A minibinder on two helices of a bacterial mobilisation domain

The surface covered by this binder lay along two helices, and the loop joining them, in a bacterial mobilisation domain-containing protein from Actinomycetes. One helix presented glycines, alanines and asparagines. The other offered a strip of aliphatic side chains bordered by lysine and arginine.

Target sequence: MTNPEPRRARPVRKLISFSDSEWATVERRMSLAEASSFDEFARRTILDGEVKVRKIAFDPAPLGAELARIGNNINQIARQANTENVATLDEVKYTRQLVREIQALIEQAAKAAE

Starting binder, 92 residues: MSVKEEVIEKFKKLDEEVENAEIEDTPFSIEGQKLISDMLKLLVFFVKYGIPSKIVFQIGEVLSKFLKIFGFEEILKKFKKVEEEFEKEEKQ

This is the structural model for those sequences.
């Protein structure tokens, strides 16, 4: 059901650009949905759709602290390596472990946002 | 394709170049190749999920240092170009 007395204006406007292939996909989806206009289709789809979090959907305090800790540790290793232009195998392995921890945190947050 | 999606695809192509690179068959070289690939994959996730650009560039600085250490100079040039494209997008 539509709002019987819609507000005069939807004053917030945003411009969206599509590639030719992206637009072809949009047109197919509009056709399948029997949408009367792009504006109607886009508004309904965006408002009813799931939001994938640009920022990780999580309690931000614990995750933010973990990312900062891991980032600081990686930064320390990189500063040492850059200063001497060398790295040890153990430093490389430890850096890989930290990178994987960050990746796992992001994957966990993305799964929770689904 | 958006600039964000183009950056992601360029990072993925760089990862393919790293994974396919000929390297010395030593634990150091093998772990270094894997580290660089892991970091490129992490940057793809950062851009995909909208991690704040400050963090993206901090990881990118670390990656640049390891690319230099492990002798991936051509990939380093390409990586810096992609970073510049991403930075420009973030300022718009």

All structures and shifts in binding described here were predicted by computation, and none was measured.

The binder's second helix laid L35, L42 and F46 along target V92, V99, I102 and I106, while its E31 and D38 formed salt bridges with target R96. From the third helix, V62, K65 and I69 covered the target between I74 and N82. Each mutant was made from, and compared with, the best design so far, called the baseline.

The change of F to E at position 28 scored above the starting design and became the baseline. The phenylalanine had rested on target A87 and T88 in the connecting loop, whereas the glutamate lay against target L89. Binder E31 also gained packing on target R96, and binder F66 on target A78. A flexible polar residue at this edge may have let both helices settle better.

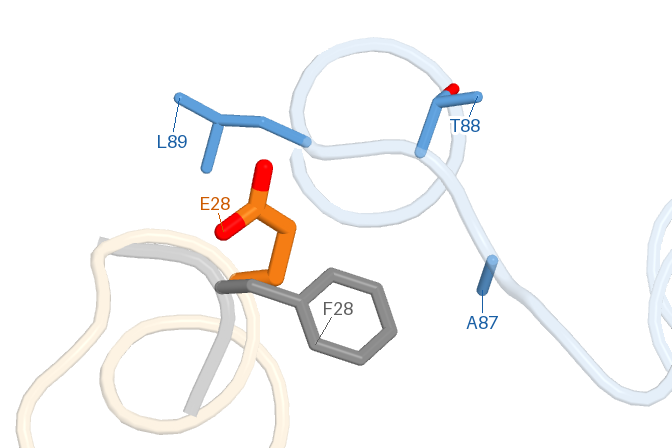
F to E at position 28 beside target A87, T88 and L89, with the old side chain gray, the new one orange and target residues blue. These views use one predicted model apiece and draw its polar contacts as dashes; the text counts only contacts that most of the models share.

Changing K to Y at position 34 scored below the baseline. The lysine had touched target R96 despite their like charges, and the tyrosine kept that contact without the repulsion. Local chemistry therefore did not explain the decline, although farther away binder I51 lost contact with target I106.

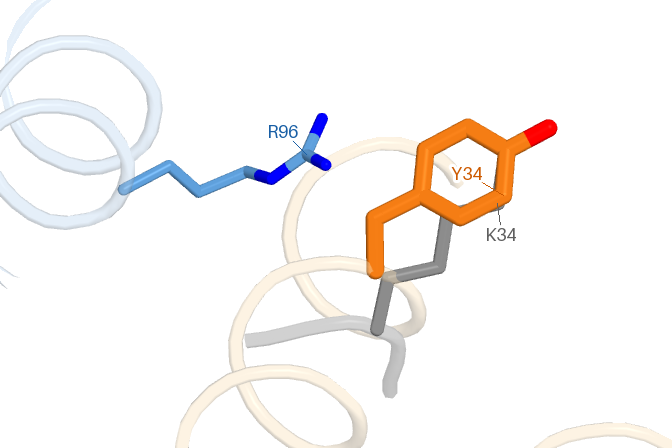
K to Y at position 34, next to target R96.

With K to E at position 65, the mutant scored level with the baseline and was not kept. The lysine had lain on target A78 and N82, close to the positive R79, while the glutamate touched only N82. Relief of repulsion may have offset the lost packing.

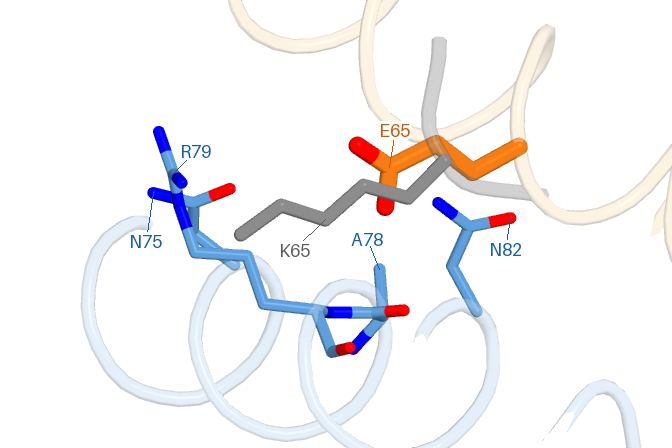
K to E at position 65, with target A78, R79 and N82.

P to L at position 27 fell far below the baseline. The proline had packed against target L89, and the mutant could not be placed reliably on the target. The compact, rigid ring may have shaped this end of the binder's second helix in a way leucine could not.

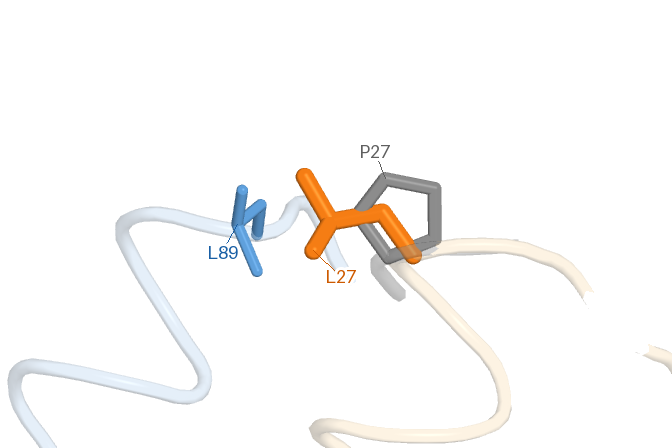
P to L at position 27, overlaid on the baseline pose near target L89.

A change of F to M at position 46 scored about the same as the baseline, which stood. The ring had met target I102 and I106, whereas methionine only grazed I106. Close packing from this position appeared to be dispensable.

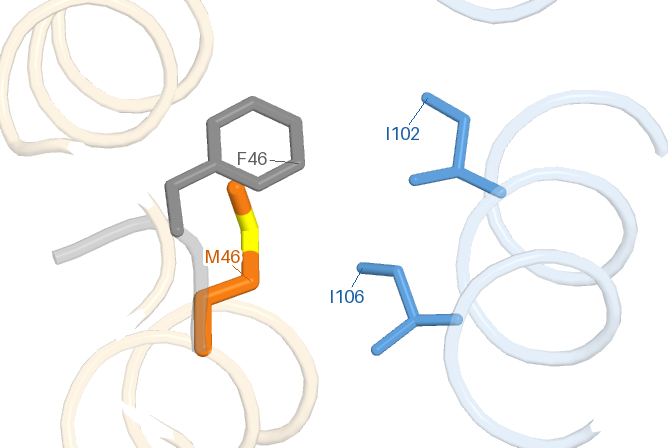
F to M at position 46, facing target I102 and I106.

Together, L to N at position 42 and Y to R at position 49 scored below the baseline. The asparagine kept leucine's contact with target V99 and hydrogen-bonded to Q103, but lost I102. The arginine made only glancing contacts where tyrosine had covered target I56, I106 and A110. Polar groups probably suited this hydrophobic stretch poorly, though the cost could not be assigned to either change.

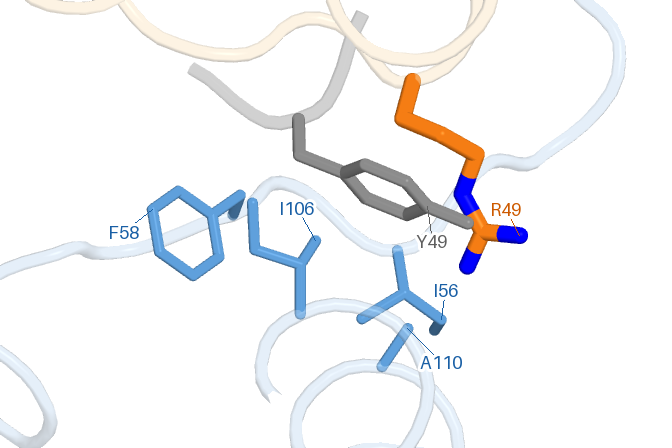
Y to R at position 49, among target I56, F58, I106 and A110.

K to Q at position 65 came out even with the baseline, so lysine stayed. Glutamine held on to target A78, gave up N82 and removed the like charge near R79. As with glutamate, removing that charge was not enough to help.

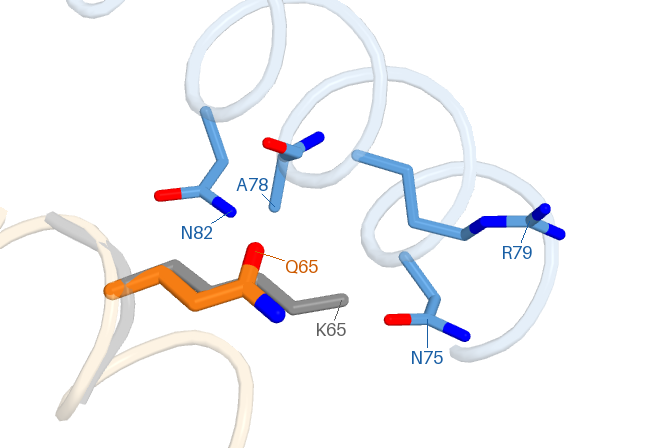
K to Q at position 65, with target A78, R79 and N82.

The mutant carrying F to P at position 66 scored below the baseline. Phenylalanine had spanned both target helices, at A78 and T95, while proline met target I74 in a shifted pose. Binder M39 gained contacts, but binder I51 and V62 lost some. Loss of the spanning ring and proline's tendency to distort a helix could both have contributed.

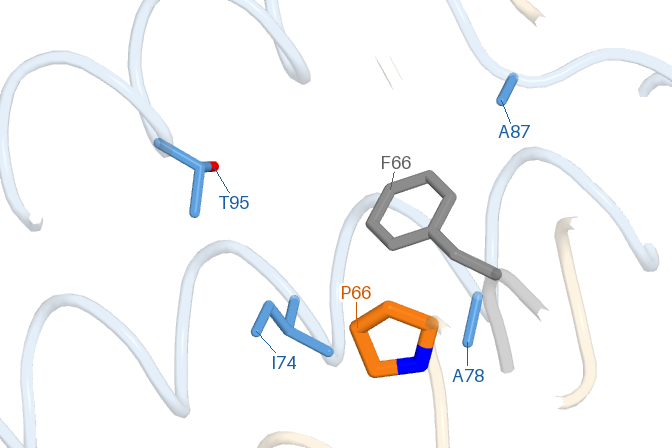
F to P at position 66, with target I74, A78 and T95.

E to D at position 31 scored far below the baseline. Glutamate had packed among target L89, V92, K93 and R96 and formed a salt bridge with R96. With aspartate, no dependable binding arrangement emerged. Since the charge was retained, the likely causes were its shorter reach and its weaker preference for helices.

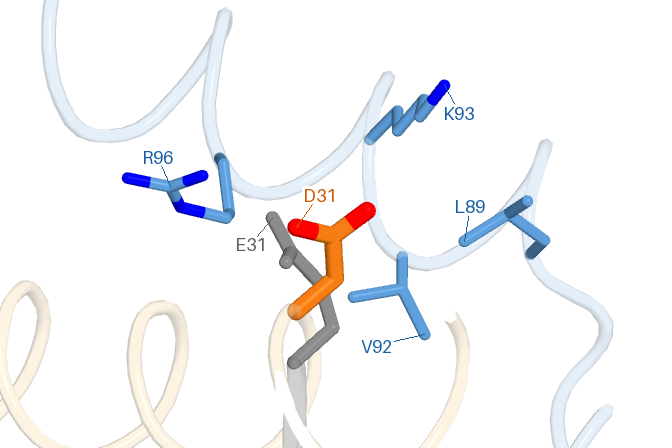
E to D at position 31, among target L89, V92, K93 and R96.

Combining L to Y at position 42 with G to I at position 50 put the mutant far below the baseline. Its placement on the target was uncertain. Tyrosine may have been too large for leucine's site on target V99, I102 and Q103. Alternatively, the binder's loop may have needed the backbone freedom of glycine, which itself had no consistent target contact.

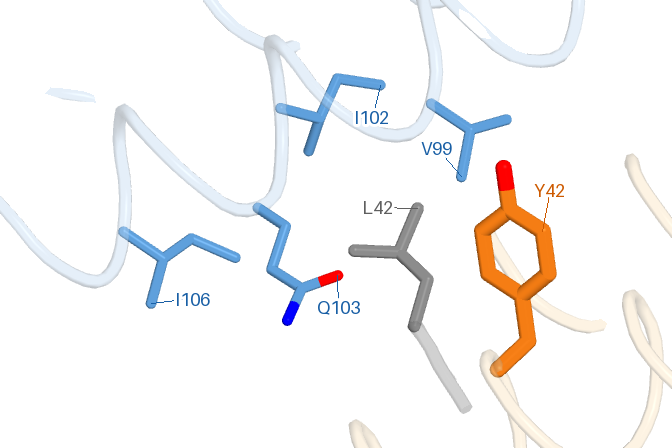
L to Y at position 42, overlaid on the baseline pose by target V99, I102 and Q103.

For F to R at position 66, the result lay far below the baseline. The ring's packing on target A78 and T95 gave way to faint contacts with Q80, A81 and T95, and binder I51, V62 and K65 each lost packing as well. Taken with the proline mutant, this suggested that the space between the target helices favored a large nonpolar group.

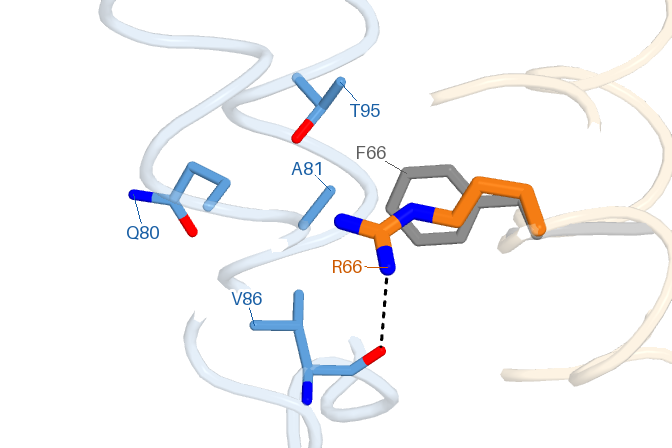
F to R at position 66, near target Q80, A81 and T95.

Q to H at position 58 scored on a par with the baseline and was not carried forward. Histidine reached target G71 and N75, where glutamine had made no lasting contact, but binder I51 parted from target I106. The added contact brought no net gain in predicted binding.

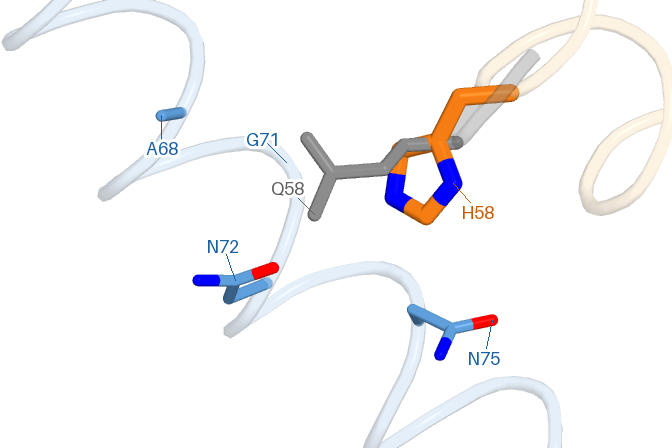
Q to H at position 58, beside target G71, N72 and N75.

The pairing of I to F at position 55 with K to Y at position 65 scored above the baseline, and both changes were kept. Isoleucine had only brushed target L67, whereas phenylalanine lay across G64, L67 and A68. Tyrosine retained lysine's contacts with target A78 and N82 and packed on R79 without a like charge. Glycine and alanine leave flat patches on a helix that rings can cover, a plausible reason for the gain, although neither change was made alone.

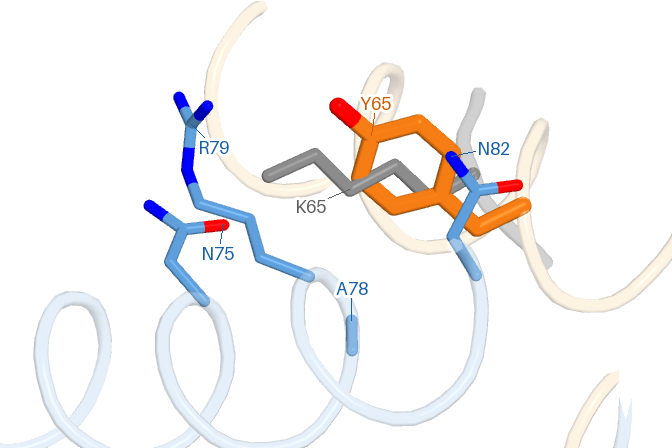
K to Y at position 65, with target A78, R79 and N82.

On this new baseline, F to M at position 46 again scored about even, and phenylalanine remained. Packing on target I102 and I106 once more dwindled to a light touch on I106, supporting the view that this site tolerated a slimmer hydrophobic residue.

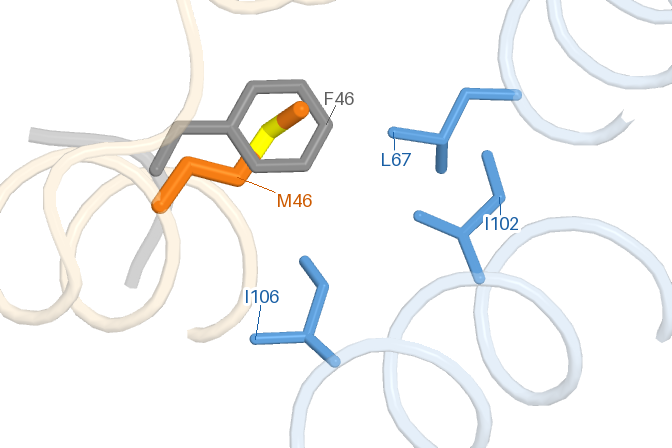
F to M at position 46, with target L67, I102 and I106.

E to M at position 28, made with Q to N at position 58, scored below the baseline. Methionine added target A87, T88 and V92 to glutamate's contact with L89. Binder Q58 had by now come to rest on target G71 with a hydrogen bond to N72, but the shorter asparagine scarcely reached even N75. Binder P27, F55 and I69 also lost contacts. Either the missing hydrogen bond or the return of a hydrophobic residue against the target loop could have been responsible.

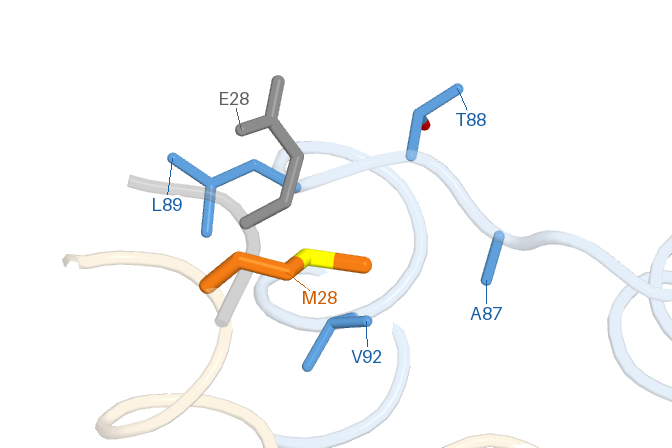
E to M at position 28, beside target A87, T88, L89 and V92.

Changing F to S at position 55 dropped the mutant below the baseline. Serine only skimmed target L67 and left G64 and A68 uncovered. This single change indicated that the ring at position 55 contributed in its own right.

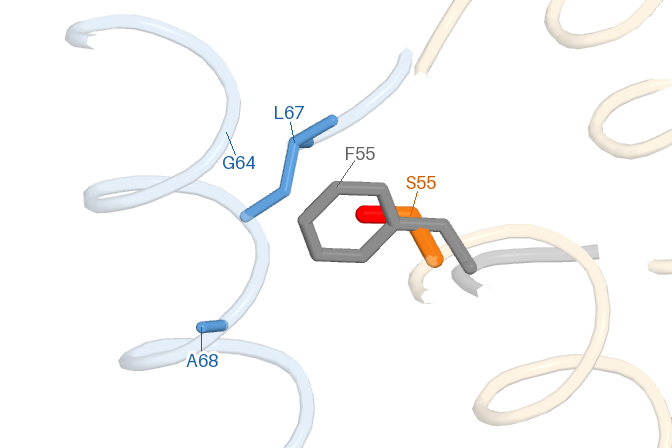
F to S at position 55, opposite target G64, L67 and A68.

V to A at position 62 scored above the baseline and was adopted. Valine had touched target I74, N75 and A78, and alanine touched only N75. However, binder Q58 gained a backbone hydrogen bond to target N75, binder I69 packed on target N82, and binder D38 paired with target R100. The smaller side chain may have allowed the surrounding interface to fit more closely.

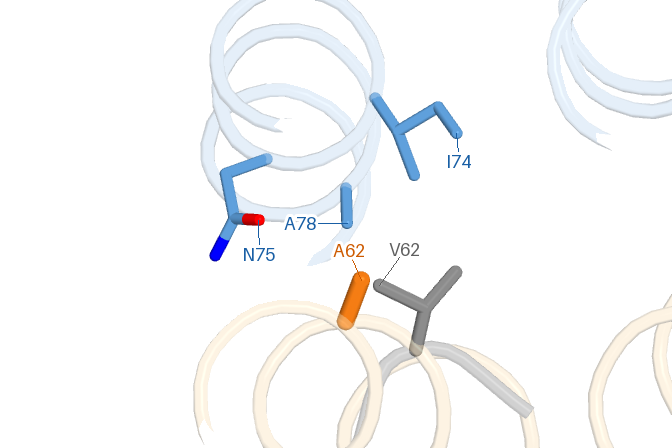
V to A at position 62, facing target I74, N75 and A78.

A mutant with A to S at position 62 and Y to F at position 65 roughly matched the baseline and did not replace it. Serine hydrogen-bonded to target N75, while binder E61 lost its own bond to that residue and binder D38 lost its salt bridge with target R100. Phenylalanine kept tyrosine's contacts with target A78, R79 and N82, suggesting that the ring mattered more than the hydroxyl.

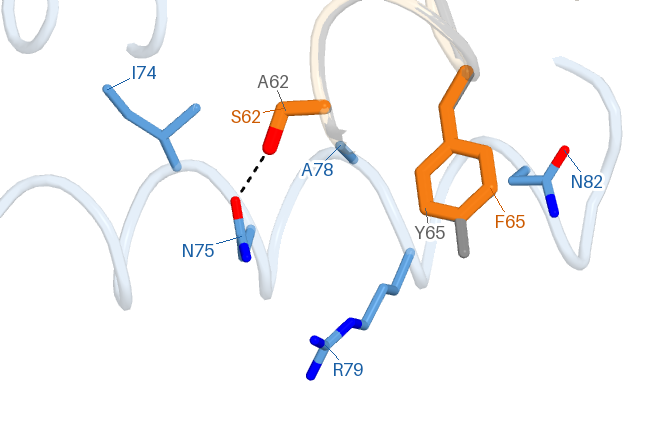
A to S at position 62 and Y to F at position 65, with target N75, A78, R79 and N82.

The best design of the series carried E28, F55, A62 and Y65. It scored far above the starting binder, and its interface was predicted with confidence.

Final binder: MSVKEEVIEKFKKLDEEVENAEIEDTPESIEGQKLISDMLKLLVFFVKYGIPSKFVFQIGEALSYFLKIFGFEEILKKFKKVEEEFEKEEKQ

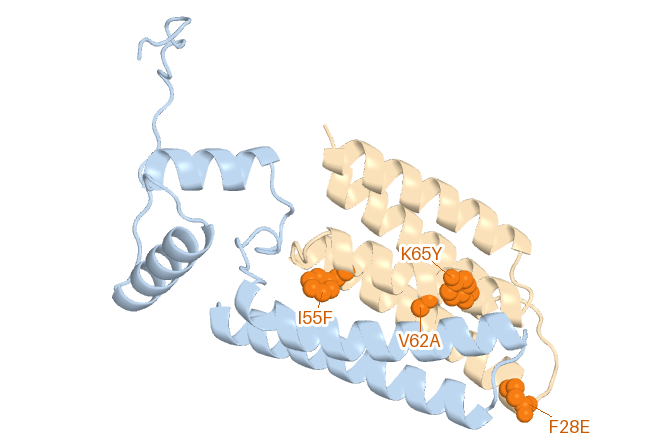
The final complex, with the target pale blue, the binder pale orange and the side chains that differ from the start as orange spheres.

Along the target's aliphatic and basic helix, the predictions favored a binder with proline at position 27, glutamate at 28, and the acidic E31 and D38 directed at target R96 and, for D38, R100. Binder L35, L42 and Y49 supplied the hydrophobic cover, and position 46 accepted phenylalanine or methionine. Along the other target helix, the favored binder had an aromatic ring at 55, glutamine at 58, a small residue at 62 and, less certainly, a ring at 65, with F66 spanning both target helices.

The predictions argued against shortening binder E31, putting leucine at 27 or tyrosine at 34, trading the ring at 55 for serine, or placing proline or arginine at 66. Replacements for binder L42 also fared poorly, though only in combination with other changes. On this surface, side chains of suitable size and reach appeared to matter more than simply adding contact.